# Reshaping a Minibinder Against an N-Acetyltransferase

A glutamine on one helix of the target, an N-acetyltransferase from Coprobacillaceae, offered both an amide for hydrogen bonding and a short stalk to pack against. A 65-residue minibinder was modelled around it. All structures and binding effects described here were computed, not measured at the bench.

Target sequence: MQLKYVNRQVRKEIQAIYEASFPENERVSFSHLLKQARHRNAYFYYALHHHKKVGLIYLIEYQDIVFIFYLAIKEEYRGRGLGSQILKTVLNHYPYHRIILNIEAGDDEEQVKRRDFYLKNGFELADYQTIENKVIYQMLYFQGYVSKKEYFEMVIDYFGQDVFNQYYVTGEDEDE

Starting binder: MTDDEFEAALERIAARALEDGRSPEAVAENVESIREARRKYGGWDEESIEMARMFPPLFYRINDE

Co-folded model of the target and the binder:
Amino acid sequence: MQLKYVNRQVRKEIQAIYEASFPENERVSFSHLLKQARHRNAYFYYALHHHKKVGLIYLIEYQDIVFIFYLAIKEEYRGRGLGSQILKTVLNHYPYHRIILNIEAGDDEEQVKRRDFYLKNGFELADYQTIENKVIYQMLYFQGYVSKKEYFEMVIDYFGQDVFNQYYVTGEDEDE
Amino acid sequence: MTDDEFEAALERIAARALEDGRSPEAVAENVESIREARRKYGGWDEESIEMARMFPPLFYRINDE
Repeated sequence: MQLKYVNRQVRKEIQAIYEASFPENERVSFSHLLKQARHRNAYFYYALHHHKKVGLIYLIEYQDIVFIFYLAIKEEYRGRGLGSQILKTVLNHYPYHRIILNIEAGDDEEQVKRRDFYLKNGFELADYQTIENKVIYQMLYFQGYVSKKEYFEMVIDYFGQDVFNQYYVTGEDEDE
Repeated sequence: MTDDEFEAALERIAARALEDGRSPEAVAENVESIREARRKYGGWDEESIEMARMFPPLFYRINDE
């Protein structure tokens, strides 16, 4: 399994994977992802497995934190453990970082499967959830706890205060 | 940014989002959430409005079934 930067030569193919993997209400436009990946704190990769472009992953780095923002396997390659291989490649590449992601909270069958997948790969459930664009997310972490405050600092650093205020519910007084 | 400049910027990003194929309902919802955020918290310049067009808070999603 090899991760490579998304560049102009693979753009159309990776865009097709991205748009097939995420409904419109769950994704940013592909051109904006590429624009943001030119910042030093964002990394947009595609995954090669036996010379096939099998998936993509988008990472945001902030201090010693790496946030897995998107991870997708091309539909025809799903069910082969490639998601786990991409994830392990990332975890091995960042041995001194705290690694986080969030998933939609809940107990339906798909939500439980996704949670169990990350727990099997060594992630732990954080003690907080967030409300982002009216959806409740469960935070998971690997190689060190990341507080809600630290997560929000990363979000503000990446998106800016105005976009943070648009979508994120601050519960600072709710839990204290 | 003045209120007039703000509304003009929103009109521009709404038009671009429609050209990119976003549904009118999704565009209207985003535009209204920006107005509400500005009313409650202040702020919003052209860069922030462009960021909001680019990045609605994204549902974190894994398609590795």

The binder's second helix and the following loop surrounded that glutamine, Gln166. Its third helix lay against the target's Phe159, Asp162 and Val163, and its long final loop reached the target's strands. Each variant was compared with the template, the best design up to that point.

## 1. F59Y

The replacement F59Y reduced predicted binding. In the binder's final loop, Phe59 had packed against the target's Val135 and Tyr137. Tyrosine instead lay against target Phe22 and Glu26, hydrogen bonding to the latter, while the backbone bond to Tyr137 passed to binder Leu58. The added hydroxyl may have drawn the loop into a less favorable arrangement.

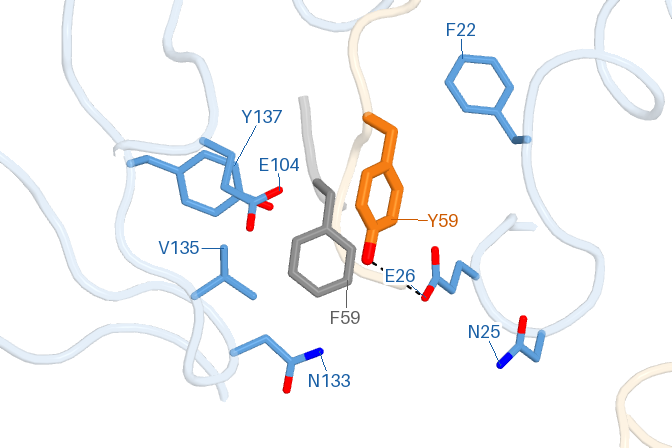
F59Y near target Phe22, Glu26, Val135 and Tyr137, with the old side chain gray, the new one orange and target residues blue. These views use one predicted model apiece and draw its polar contacts as dashes; the description keeps to bonds found in a majority of the models.

## 2. E50K/M54W/L58E

This variant scored far below the template and had no reliable pose. Binder Glu50, in the third helix, had only grazed target His32. In the final loop, Met54 had packed against the target's His32 and Gln36, and Leu58 against its Glu26, Arg27 and Tyr70. Tryptophan's bulk or charge repulsion could have been responsible.

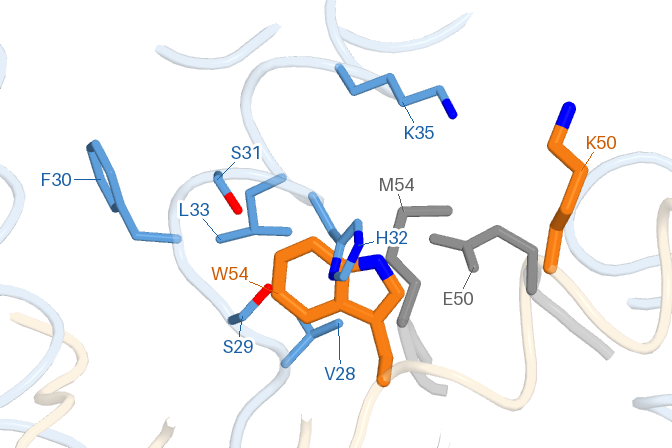
M54W and E50K laid onto the template's pose, near target Ser29, His32 and Lys35.

## 3. E50F/A52D/F59D

With E50F/A52D/F59D, predicted binding fell sharply, and the model could not place the binder confidently. Aspartates replaced third-helix Ala52, at the edge of target Val163 and Tyr167, and Phe59, against target Val135. Charges on these largely nonpolar surfaces were plausibly costly, though no replacement was isolated.

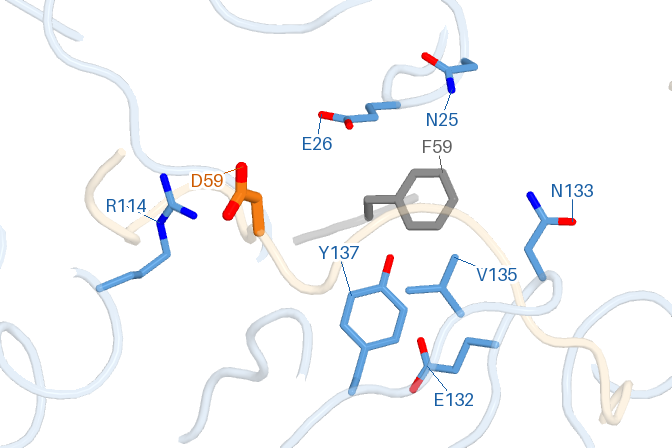
F59D laid onto the template's pose, near target Glu26, Val135 and Tyr137.

## 4. I49L

I49L improved predicted binding and became the template. Neither side chain made lasting contact with the target from this third-helix position, although binder Tyr41 gained a hydrogen bond to target Asp173. Leucine generally suits helices better than isoleucine, so the benefit may have arisen within the binder.

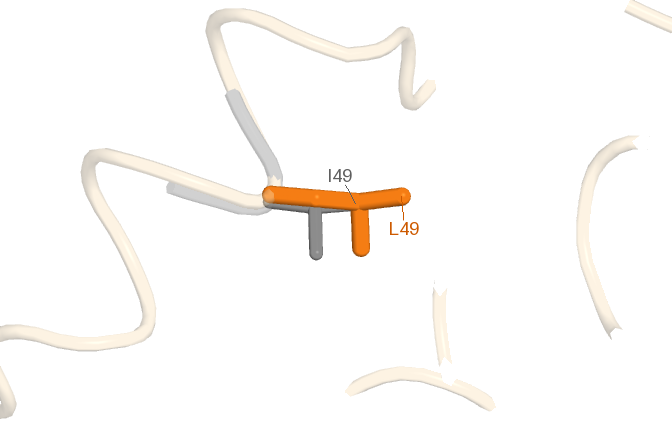
I49L, with no target residue close enough to be drawn.

## 5. P56N

The P56N variant ranked worse. Binder Pro56 had brushed target Tyr167; asparagine also brushed the target loop from Asn25 to Val28, without gripping it. Binder Phe55 gained packing on target Val163, but losing proline's rigidity may have outweighed that.

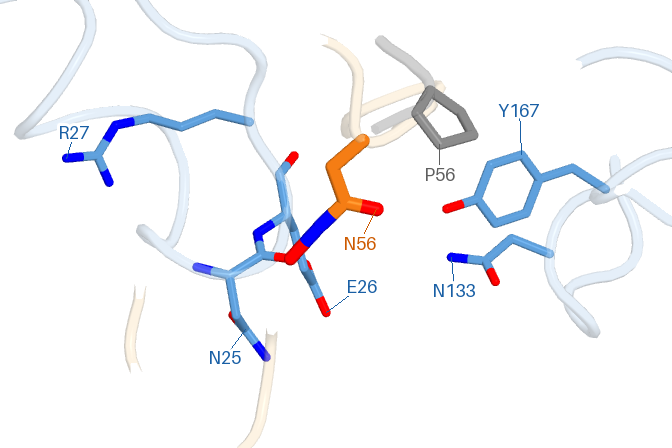
P56N near target Asn25, Glu26, Arg27 and Tyr167, with the old binder laid onto the new pose.

## 6. Y41F/R61K/D64F

Predicted binding was essentially unchanged by Y41F/R61K/D64F. In the binder's second helix, Phe41 kept the packing on target Asn165 but lost the bond to Asp173. In the final loop, Lys61 bonded to target Asn102, whereas arginine had paired its backbone with target Leu71. Unlike the aspartate before it, Phe64 packed against the target's Leu71, Phe117 and Tyr118, while binder Ile62 left Tyr118. Gains and losses may have cancelled, and the template was kept.

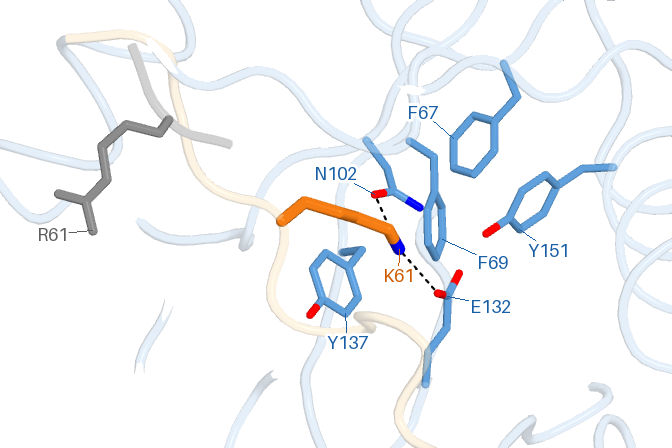
R61K near target Phe69, Asn102 and Glu132, with the old binder laid onto the new pose.

## 7. Y41N

Y41N made the binder much less likely to bind, by the model. Asparagine lost tyrosine's contacts with target Asn165 and Asp173, the pose shifted, and binder Ala37 and Met51 left target Gln166 and Val163, respectively. Since phenylalanine had been tolerated in variant 6, the ring probably mattered more than its hydroxyl.

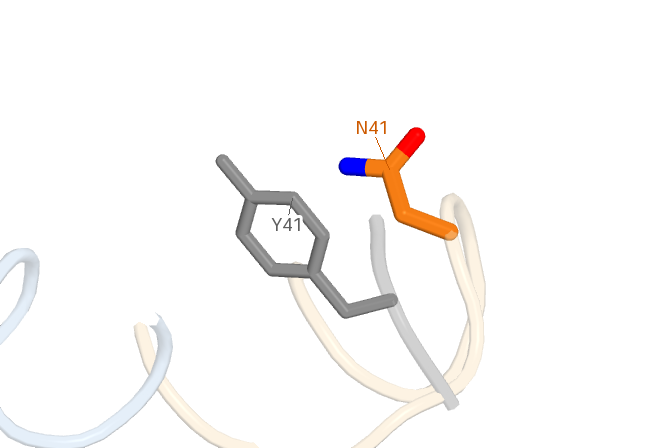
Y41N, with the old binder laid onto the new pose and no target residue close enough to be drawn.

## 8. E50Y/L58K/E65L

This variant scored below the template. Binder Tyr50 gained packing on target Lys35, and Lys58 added a salt bridge to target Glu26, where leucine had only packed. Terminal Leu65, replacing a loosely placed glutamate, engaged target Gly79 and Phe117. These gains may not have repaid losses elsewhere: binder Tyr41, Met51 and Phe59 parted from target Asp173, Val163 and Phe69, respectively.

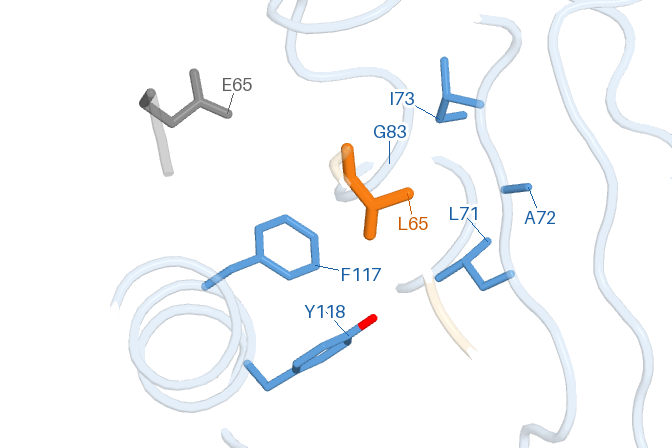
E65L near target Leu71, Phe117 and Tyr118, with the old binder laid onto the new pose.

## 9. R22M/Y41R/P56R

R22M/Y41R/P56R ranked far worse. Binder loop residue 22 lost its faint contact with target Asn25, while Arg56 bonded to that residue's backbone, which proline had not. Arg41 gave up tyrosine's contacts, the pose shifted, and target Gln166 lost its hydrogen bond to binder Asn30. The resemblance to Y41N suggested the missing ring, without proving it.

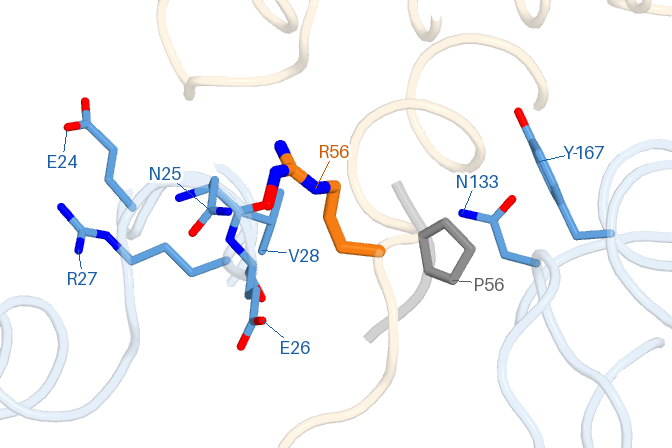
P56R beside target Asn25, Glu26 and Arg27.

## 10. I13M/F55M/E65V

The I13M/F55M/E65V variant was predicted to bind more tightly and became the template. Binder Phe55, in the final loop, had packed on target Val28; methionine instead settled against the target's Phe159, Val163 and Tyr167, a hydrophobic patch suited to a flexible nonpolar chain. Binder Phe59 also regained its backbone bond to target Tyr137. First-helix position 13 stayed off the interface, and position 65 remained peripheral. F55M was thus the likeliest contributor, but was never tested alone.

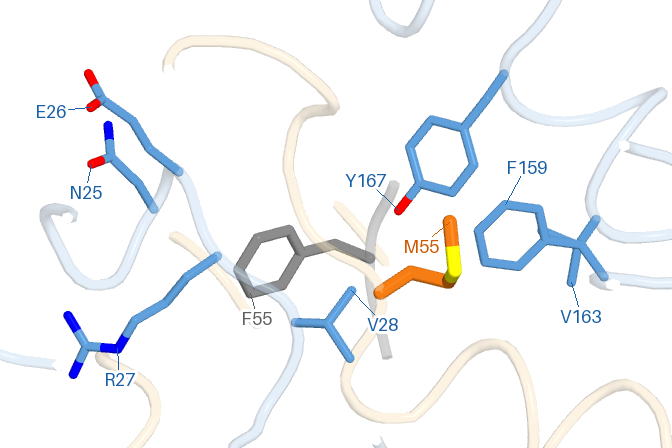
F55M near target Val28, Phe159, Val163 and Tyr167.

## 11. D64F

D64F ranked level with the template and was not adopted. Aspartate had skimmed the target's Ile73, Arg78 and Arg114; phenylalanine packed on its Ala72, and binder Lys40 gained a salt bridge to target Asp173. As in variant 6, a ring near the binder's end brought no evident advantage.

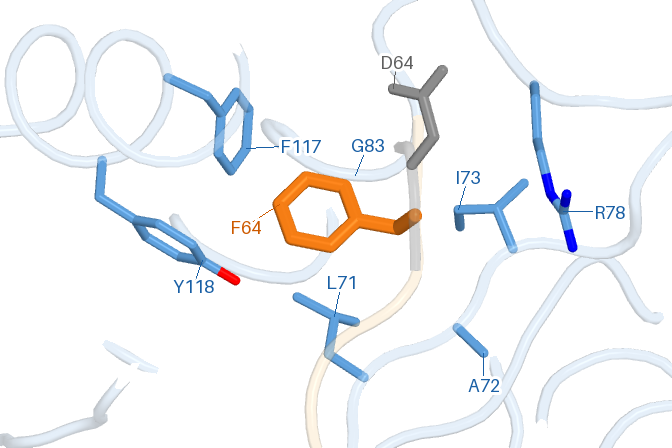
D64F near target Ala72, Ile73 and Phe117.

## 12. R22N/I34R/E50Q

Predicted binding was greatly reduced by R22N/I34R/E50Q, and no dependable pose emerged. In the template, binder Arg22 bonded to the backbone of target Glu24 and Arg27, Glu50 formed a salt bridge with target Lys35, and second-helix Ile34 lay lightly against target Gln166. Shortening the arginine, neutralizing the glutamate or charging position 34 could each have contributed.

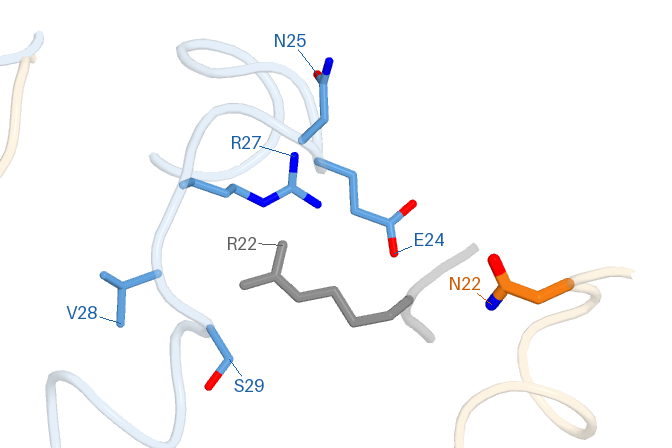
R22N laid onto the template's pose, near target Glu24, Asn25 and Arg27.

## 13. Y60H

Y60H left predicted binding about the same, so the template stood. Binder Tyr60 had packed against target Glu26 and Glu104, whereas histidine made a backbone hydrogen bond to target Tyr137. The final loop apparently could trade one contact for another.

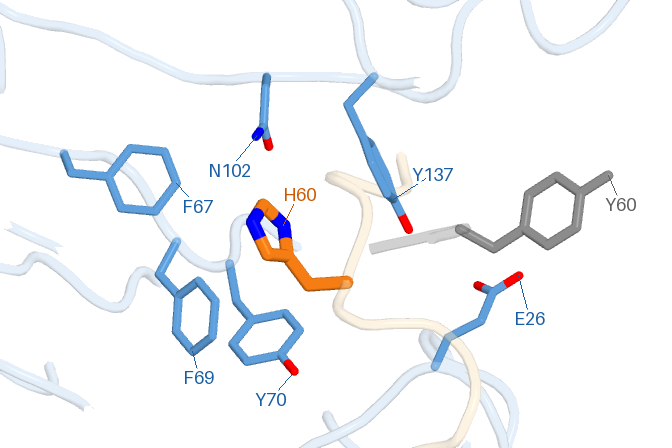
Y60H near target Glu26, Asn102 and Tyr137, with the old binder laid onto the new pose.

## 14. I34Q

On its own, I34Q scored far below the template, leaving no credible pose. The slight contact of binder Ile34 with target Gln166 did not explain so large an effect. The isoleucine may have supported the binder's hydrophobic core, which would also fit the result with arginine in variant 12.

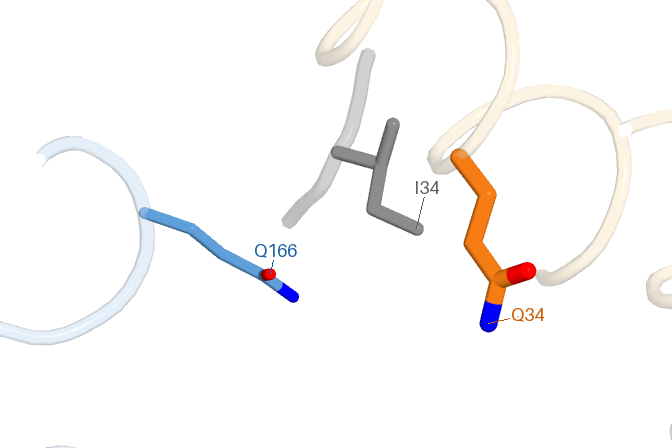
I34Q laid onto the template's pose, beside target Gln166.

## 15. Y41R/E47K/M54L

This variant was predicted to bind much more weakly. Binder Arg41 scarcely reached target Asn165, and third-helix Lys47 lost glutamate's salt bridge to target Arg40. Leu54 packed more widely around target His32 but lacked methionine's backbone bond to target Ser29. Binder Asn30 and Ala37 again lost contacts with target Gln166, as in variant 9, which shared Y41R.

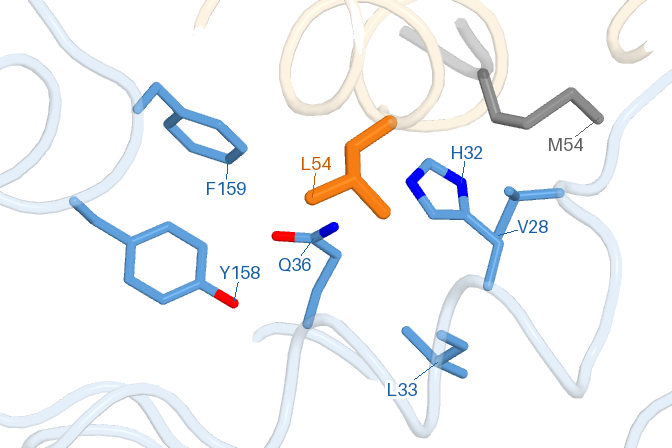
M54L near target Val28, His32, Gln36 and Phe159, with the old binder laid onto the new pose.

## 16. W44F/F59M/I62M

W44F/F59M/I62M scored alongside the template and was not carried forward. In the loop after the binder's second helix, Phe44 kept tryptophan's contacts with target Asp162 and Gln166 but not Val163. Met59 preserved the backbone bond to target Tyr137. Met62 packed on target Phe22, leaving isoleucine's site by Leu71, Leu101 and Tyr118. Retaining nonpolar character may have sufficed.

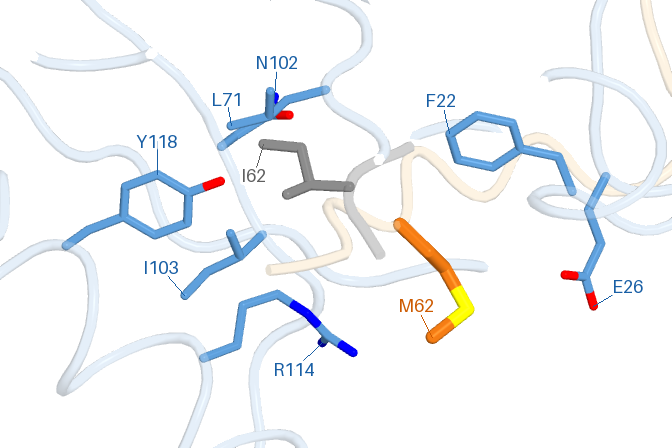
I62M near target Phe22, Leu71 and Tyr118.

## 17. F59R

F59R made no appreciable difference to the ranking and was not retained. Binder Arg59 kept the backbone bond to target Tyr137 and added packing on the target's Glu26 and Val135. That bond needs no particular side chain, which may explain why both arginine and methionine were tolerated in this template.

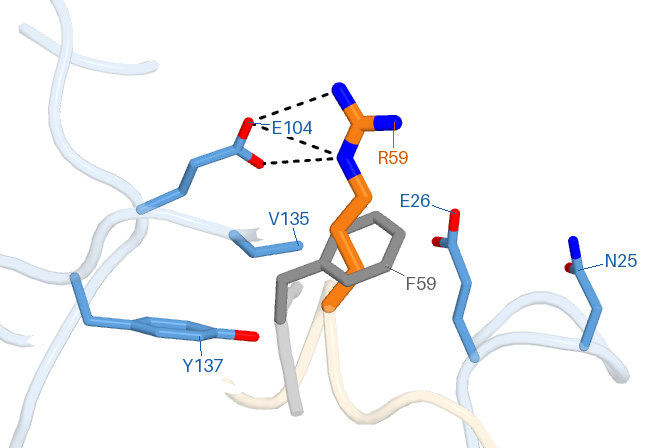
F59R near target Glu26, Val135 and Tyr137.

## What the target favored

The best design, variant 10, carried I13M/I49L/F55M/E65V. It ranked far better than the starting binder and had a confidently predicted interface.

Final binder: MTDDEFEAALERMAARALEDGRSPEAVAENVESIREARRKYGGWDEESLEMARMMPPLFYRINDV

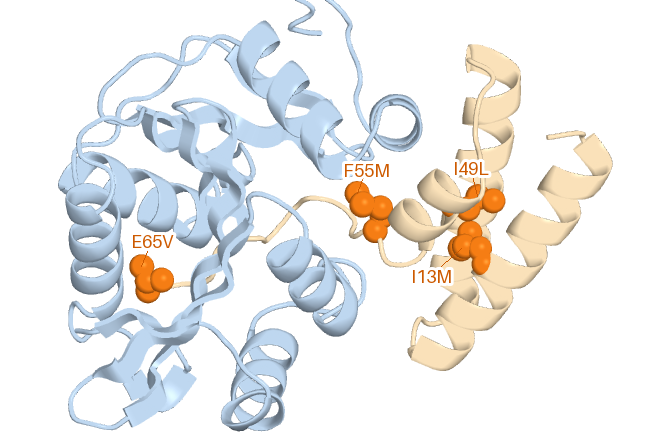
The final complex, with the target pale blue, the binder pale orange and side chains that differ from the start as orange spheres.

The predictions favored a binder that enclosed target Gln166 with polar Asn30 and Ser33, small Ala37 and an aromatic residue at 44, while Ser48 bonded to target Asp162. They favored a ring at binder position 41 against target Asn165, isoleucine at 34 and leucine at 49. Binder Met51 and Met55 covered the target's Phe159 and Val163, and Pro56 rested on the target loop around Arg27. The binder's Glu47, Glu50 and Arg61 complemented target Arg40, Lys35 and Glu132, respectively, although their separate contributions were not established.

Binder positions 59 to 64 accepted several replacements without benefit, but tyrosine at 59 scored worse in the starting design. The clearest changes to avoid were a polar side chain at 34, loss of the ring at 41 and loss of the proline at 56.